The starting design was an 89-residue minibinder directed at a WGR domain-containing protein from Eubacteriales.

Target sequence: MEKRILISKILLFRDKIERWRICINYISNADFVLGYGFDKDKKMWKVYENNERGLKYEEYFKSEEEALEKLYKKVKFCYRTIK

Starting design: FIIMIRLVILIIRVARNKKFGISKKKIIRITRRLFKLLKANKGSDDVRSFKMQVSNVLVDVLEDDDDDDDDDDDDDAAYRAFRRILLNA

Predicted starting complex, target first:
């Protein structure tokens, strides 16, 4: 799936996941963020989830496409848990 | 460590409940991965990190579109039950 199409699908959830924000190709330390971006230190693409109280999830992928696919799965799951 | 075991048992119990319609293939995948997580976290007291790892297993199994059994209905009751368990542990 092309990156542009995958990003568009992810962003359709932006207004549907309440307090969660989606960060595209950007590493944020804010609470309630689902995002991905390139980690320069690891030279890999990071997918992350910043939960309340500072707990963070991170997973690293070799390609941007893999990271975007994982982010899409996480956004879909998030939507289904809150609707 | 006991809290982690309880969390895994509760998640598996929800996944196996037939009213939620989760396929046997997905139930097996969840169960195997959750016991792997328990083994990897033996001796750890970091329950909050473990909860995030459990949530990731559910994401990987339940949102995988490669299975032929993707005819899941729109019943999100299982997802709300999973959320409740993860928040209460």
């Amino acid at each position: 799936m092309e990156k542009r199409i995958l990003i568009s699908k992810i962003l359709l959830f932006r207004d549907k996941i309440e307090r969660w924000r989606i960060c595209i190709n950007y590493i944020s330390n804010a609470d309630f963020v689902l995002g991905y971006g390139f980690d320069k230190d690891k030279k890999m693409w990071k997918v992350y989830e910043n939960n309340e109280r500072g707990l963070k999830y991170e997973e690293y992928f070799k390609s941007e496409e893999e990271a975007l696919e994982k982010l899409y799965k996480k956004v879909k799951f998030c939507y289904r848990t809150i609707k | 460590f006991i809290i982690m075991i309880r969390l895994v048992i509760l998640i598996i119990r929800v996944a196996r409940n037939k009213k939620f319609g989760i396929s046997k293939k997905k139930i097996i995948r969840i169960t195997r991965r959750l016991f792997k997580l328990l083994k990897a976290n033996k001796g750890s007291d970091d329950v909050r990190s473990f909860k995030m790892q459990v949530s990731n297993v559910l994401v990987d199994v339940l949102e995988d579109d490669d299975d032929d059994d993707d005819d899941d209905d729109d019943d999100d009751a299982a997802y709300r039950a999973f959320r409740r368990i993860l928040l209460n542990a």

The binder's third helix lay across the target's strand residues Glu49, Leu55, Lys56 and Tyr57 and continued along a target helix bearing Lys70, Lys73, Lys74, Lys76 and Phe77. Its fifth helix met the target's Phe77, Arg80, Thr81 and Lys83. All structures and effects described here came from computation, and none was measured. Each step mutated the best design so far, called the parent.

## Step 1: M52L

In the M52L variant, predicted recognition of the target was improved over the parent. The binder's Met52, in helix 3, had rested against the target's Glu49, Leu55, Lys56 and Tyr57. Leucine gave up Glu49 but kept the rest, suggesting that a shorter, less flexible hydrophobic side chain was sufficient for this strand surface. Leu52 was carried forward.

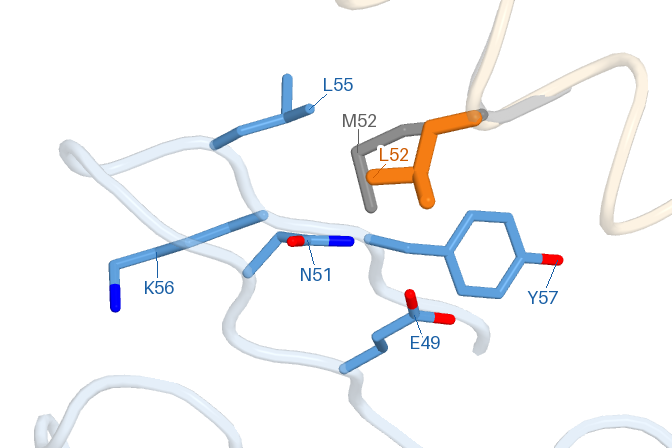
M52L near the target's Glu49, Leu55, Lys56 and Tyr57, with the old side chain gray, the new one orange and target residues blue. Here and below, any dashes link polar atoms that lie close in one sampled model; the text goes by what most predictions agree on, which may be fewer bonds.

## Step 2: S55P+V59S+D65E

Applied to this binder, S55P+V59S+D65E was predicted to be highly detrimental to binding, and no reliable complex emerged. The binder's Val59 had nestled among the target's Lys73, Lys74 and Phe77, a nonpolar contact that serine would reproduce poorly. Proline at 55 may also have distorted helix 3. Neither effect could be separated from the lengthening of Asp65, which had paired with the target's Lys76.

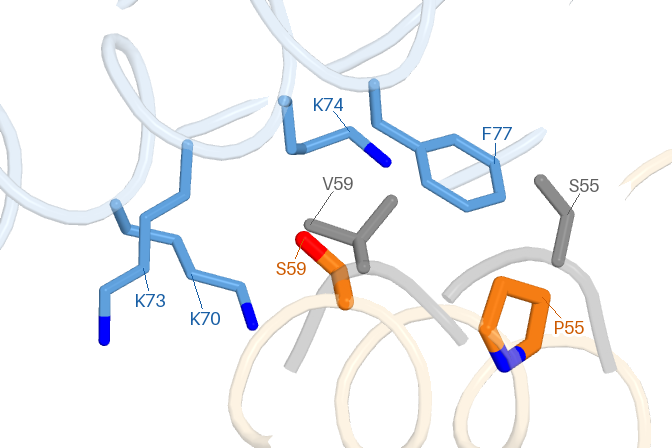
V59S and S55P beside the target's Lys70, Lys73, Lys74 and Phe77.

## Step 3: L52E+L58F+R83V

The computed effect of L52E+L58F+R83V on binding was strongly unfavorable. Without a dependable pose, the causes could only be inferred. Glutamate put a charge on the hydrophobic strand contact, phenylalanine enlarged the binder's Leu58 where it met the target's Phe77, and valine shortened the binder's Arg83, which had leaned on the target's Thr81.

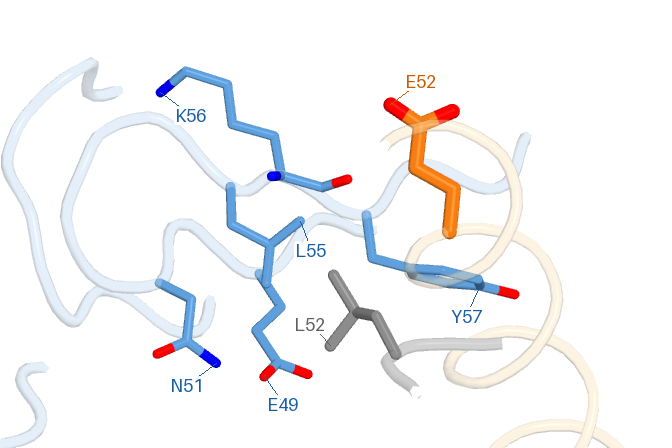
L52E, laid onto the parent's pose, near the target's Glu49, Leu55, Lys56 and Tyr57.

## Step 4: N56Y+V59Y+R80T

In the N56Y+V59Y+R80T variant, the modelled interaction was greatly weakened, leaving the binder's placement uncertain. Its Asn56 had hydrogen-bonded to the target's Tyr57 and Lys70, and bulky tyrosines there and at 59 may have crowded the middle of the interface. The binder's Arg80 had only grazed the target.

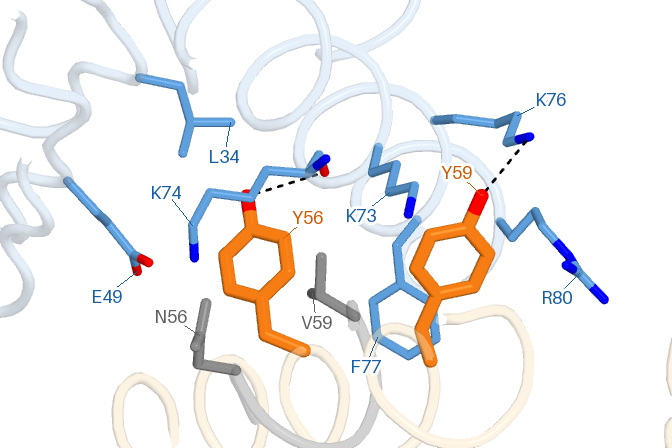
N56Y and V59Y with target residues including Glu49, Lys73, Lys74 and Phe77.

## Step 5: R48K+L52F+D64F

The binder bearing R48K+L52F+D64F was expected to engage the target far less tightly than the parent, and had no convincing pose. Its Arg48 had hydrogen-bonded to the backbone of the target's Glu52, and its loop residue Asp64 had formed a salt bridge with the target's Lys73. Disturbing these polar contacts, or forcing a ring into position 52, could each have contributed.

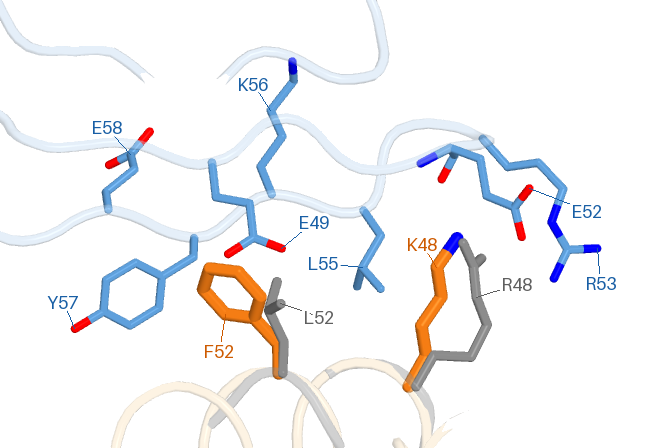
L52F and R48K, laid onto the parent's pose, near the target's Glu52, Arg53, Leu55 and Tyr57.

## Step 6: L52M+E63L+D74E

Against the parent, L52M+E63L+D74E lost heavily on predicted affinity and could not be placed reliably. The binder's Glu63 had lain against the target's Lys73, Lys76 and Phe77 while forming salt bridges with Lys76 and Arg80. Leucine cannot pair with these charges, making it the likeliest cause, since Met52 merely restored the starting residue and Asp74 had made no lasting contact.

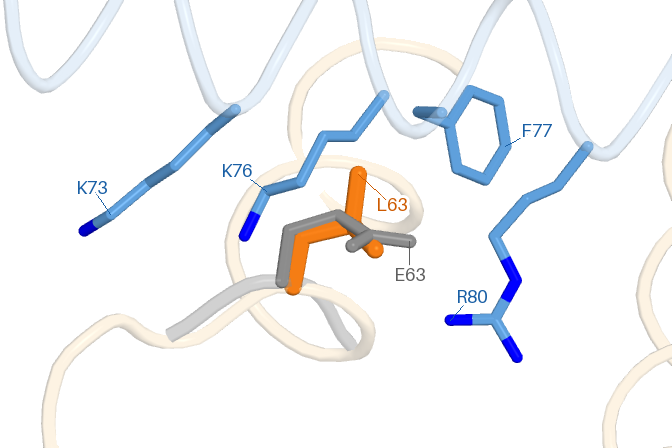
E63L, laid onto the parent's pose, among the target's Lys73, Lys76, Phe77 and Arg80.

## Step 7: R33A+S55K+D74A

In the R33A+S55K+D74A variant, computed recognition was much poorer than in the parent, with no trustworthy pose. The old contacts did not explain this: the binder's Arg33 (helix 2) and Asp74 (helix 5) had no persistent partners on the target, and Ser55 only brushed the target's Phe77.

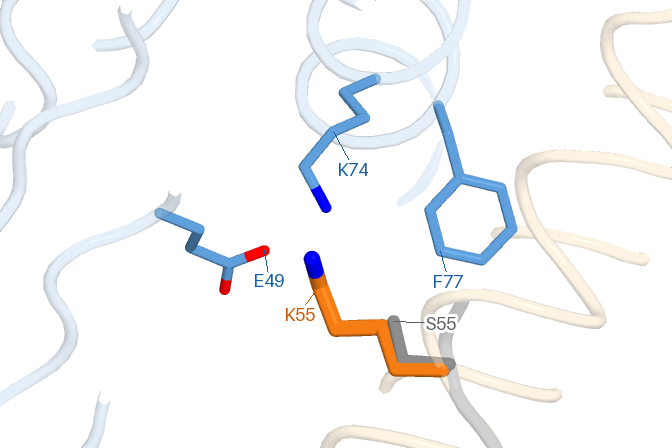
S55K, laid onto the parent's pose, near the target's Glu49, Lys74 and Phe77.

## Step 8: L52V+S55M+Y79F

L52V+S55M+Y79F was predicted to be severely detrimental, and its complex was unresolved. The binder's Tyr79 had covered the target's Phe77, Arg80 and Thr81 and hydrogen-bonded to Arg80. Phenylalanine retains the ring but lacks the hydroxyl for such a bond. Valine may also have fallen short of the strand, and the part played by Met55 was unknown.

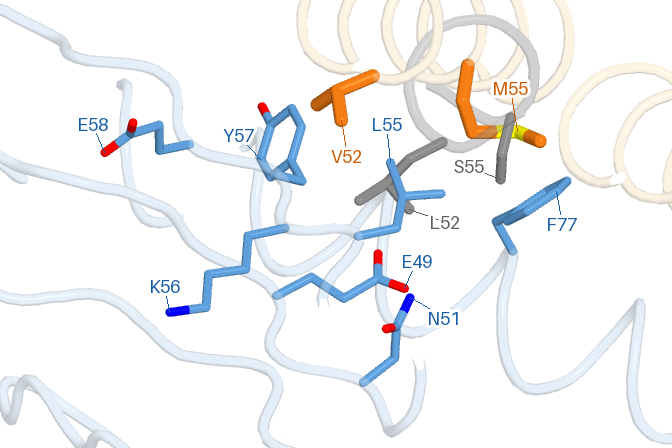
L52V and S55M beside the target's Glu49, Leu55, Tyr57 and Phe77.

## Step 9: V59F+E63P+R80Y

The modelled effect of V59F+E63P+R80Y was markedly unfavorable, again without a credible pose. Proline removed the binder's Glu63 salt bridges and could have disrupted the end of helix 3, while phenylalanine may have overfilled the site of Val59. The change at the binder's peripheral Arg80 could not be judged separately.

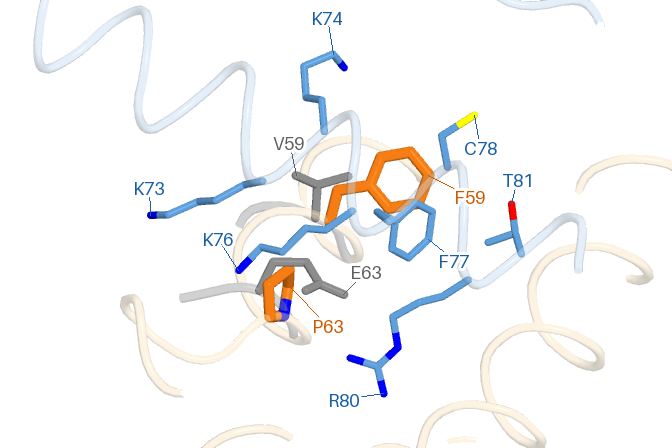
E63P and V59F, laid onto the parent's pose, against the target's Lys73, Lys76, Phe77 and Arg80.

## Step 10: S55K+D71E+D75T

In the S55K+D71E+D75T variant, the predicted interaction was strengthened. Where serine had scarcely reached the target, the binder's Lys55 lay along the target's Phe77 and formed a salt bridge with Glu49, using both its hydrocarbon stem and its charged tip. The binder's Glu71 and Thr75 newly skimmed the target's Arg80. Lys55 plausibly helped, although step 7 showed that it did not ensure a gain. All three mutations were retained.

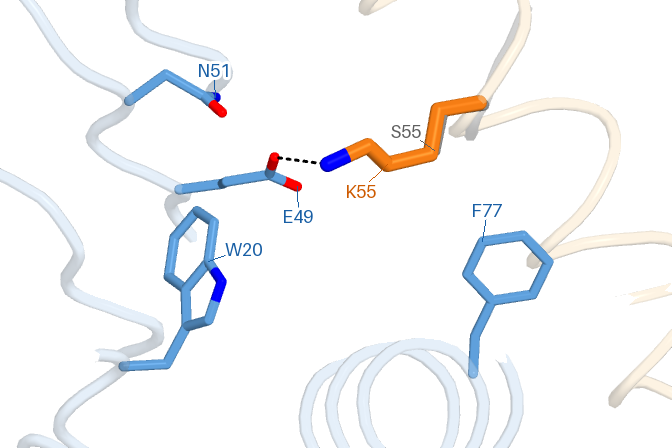
S55K with the target's Trp20, Glu49, Asn51 and Phe77.

## Step 11: S49Q+D65E+D72T

The binder bearing S49Q+D65E+D72T was predicted to engage the target more tightly than the parent. Its Ser49 had been at the margin of the target's Leu55, whereas the longer glutamine hydrogen-bonded to the backbone of Lys56, a possible source of the gain. The binder's Glu65 and Thr72 made only glancing contacts, the former with the target's Tyr72 and Lys76 and the latter with Arg80. This variant became the parent.

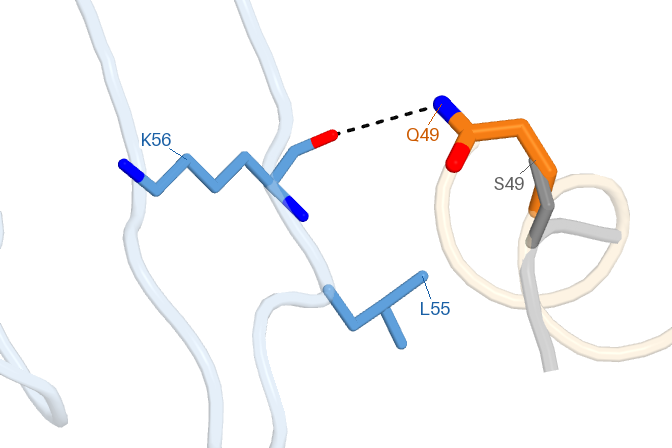
S49Q beside the target's Leu55 and Lys56.

## Step 12: L52M+V57I+E65D

Against the parent, L52M+V57I+E65D roughly tied on computed affinity. The binder's Met52 regained the target's Glu49 but lost Lys56, and Ile57, like the valine before it, made no steady contact. The binder's Asp65 formed a salt bridge with the target's Lys76, and its Arg48 gained a hydrogen bond to the backbone of the target's Arg53. These additions may have offset the loss of leucine. The parent was kept.

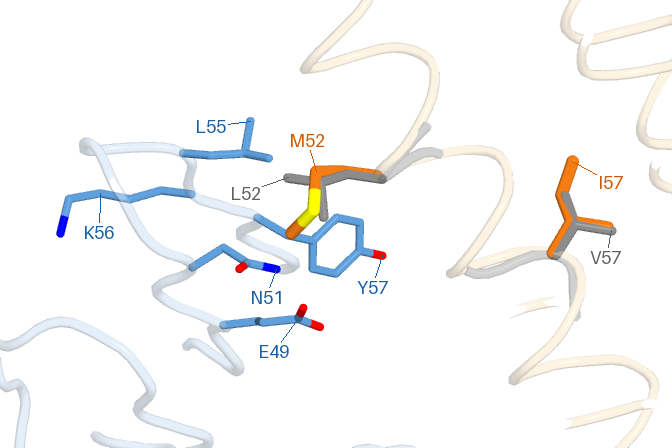
L52M and V57I with the target's Glu49, Leu55, Lys56 and Tyr57.

## Step 13: R48T+K55E+E71P

In the R48T+K55E+E71P variant, predicted recognition was far poorer than in the parent. The binder's Glu55 placed a negative charge beside the target's Glu49, probably turning attraction into repulsion. Thr48 lost arginine's hold on the target's Glu52 and Leu55, and Pro71 retained little of the packing that Glu71 had by then established on the target's Arg80. The binder's Leu52 and Asn56 also lost packing on the target's Leu55 and Tyr57, respectively, suggesting that the strand contact had loosened.

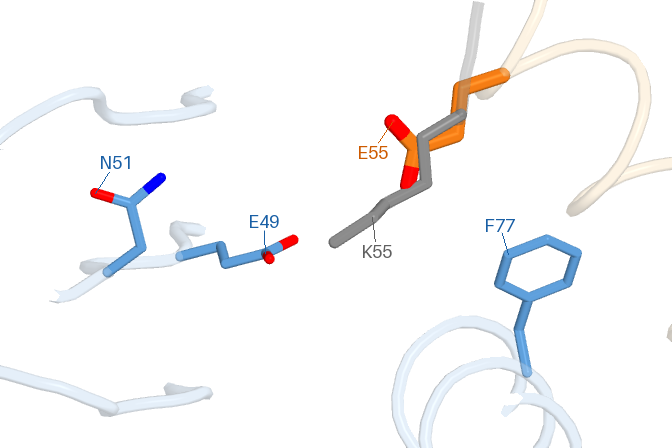
K55E near the target's Glu49, Asn51 and Phe77.

## Step 14: D60V+D76Q+R83Y

D60V+D76Q+R83Y was expected to be very detrimental to binding, and yielded no dependable complex. The binder's Asp60 had paired with the target's Lys70, and Asp76 with the target's Arg80 and Lys83. Neutralizing both acids against this basic surface was a plausible cause, though Tyr83 may have contributed.

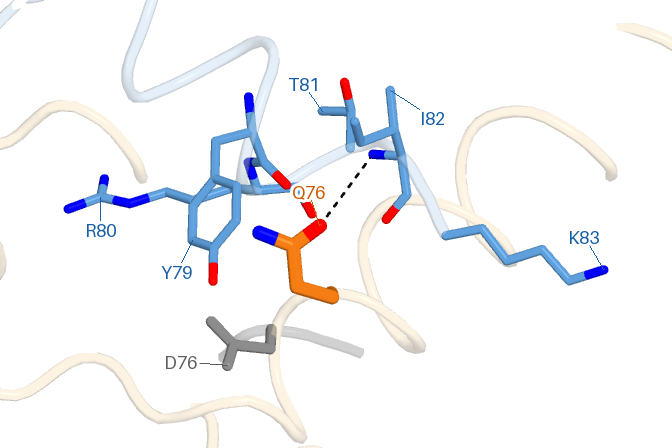
D76Q beside the target's Arg80, Thr81 and Lys83.

## Step 15: R48Q+D76H+R83F

The predicted effect of R48Q+D76H+R83F was unfavorable, though less so than that of the preceding step. Packing survived, with the binder's Gln48 on the target's Leu55, His76 on Lys83 and Phe83 on Thr81. However, the hydrogen bond from position 48 and the salt bridges from 76 disappeared, suggesting that packing alone could not replace them.

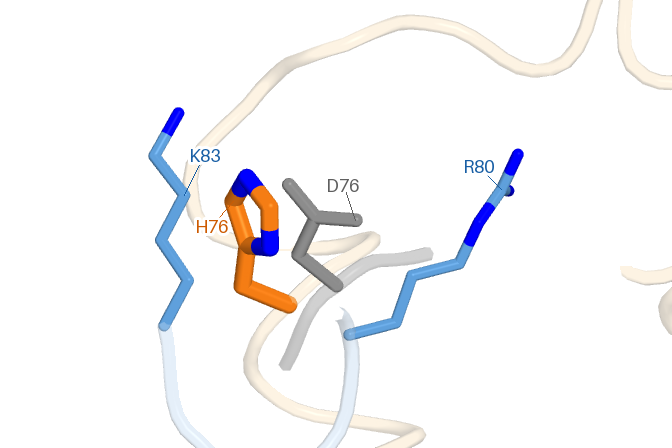
D76H next to the target's Arg80 and Lys83.

## Step 16: F1N+D73E+A89V

In the F1N+D73E+A89V variant, the modelled interaction was greatly strengthened. The contacts offered no explanation, as neither the binder's terminal residues nor position 73 in helix 5 touched the target consistently, before or after mutation. An indirect effect on the binder's fold was possible but untested. All three were kept.

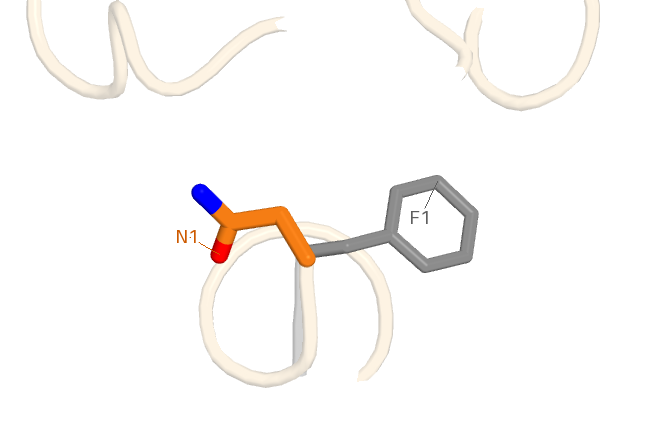
F1N, with no target residue close enough to be drawn.

## The final design and the target's preferences

The step 16 variant was the best overall, with a confidently modelled interface and much better predicted binding than the start. It combined the mutations of steps 1, 10, 11 and 16.

Final design: NIIMIRLVILIIRVARNKKFGISKKKIIRITRRLFKLLKANKGSDDVRQFKLQVKNVLVDVLEDEDDDDDETEDTDAAYRAFRRILLNV

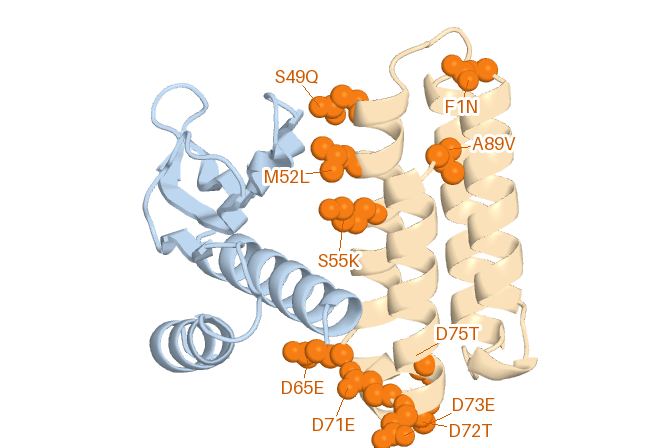
The final complex, with the target pale blue, the binder pale orange and side chains that differ from the start as orange spheres.

The predictions favored a binder that covered the target's exposed nonpolar residues and matched the charges around them, although only M52L was tested alone. On helix 3, this meant leucine at 52 against the target's Leu55 and Tyr57, and the compact Leu58 and Val59 against Phe77, with Tyr79 joining from helix 5. The binder's Arg48, Gln49 and Asn56 supplied hydrogen bonds along the strands, and its Lys55 complemented the target's Glu49. Acids at binder positions 60, 63 and 76 answered the target's Lys70, Lys76, Arg80 and Lys83.

The predictions disfavored combinations that removed those acids or the Tyr79 hydroxyl, replaced Arg48, put a negative charge at 52 or 55, or introduced proline or aromatic bulk into the binding face of helix 3.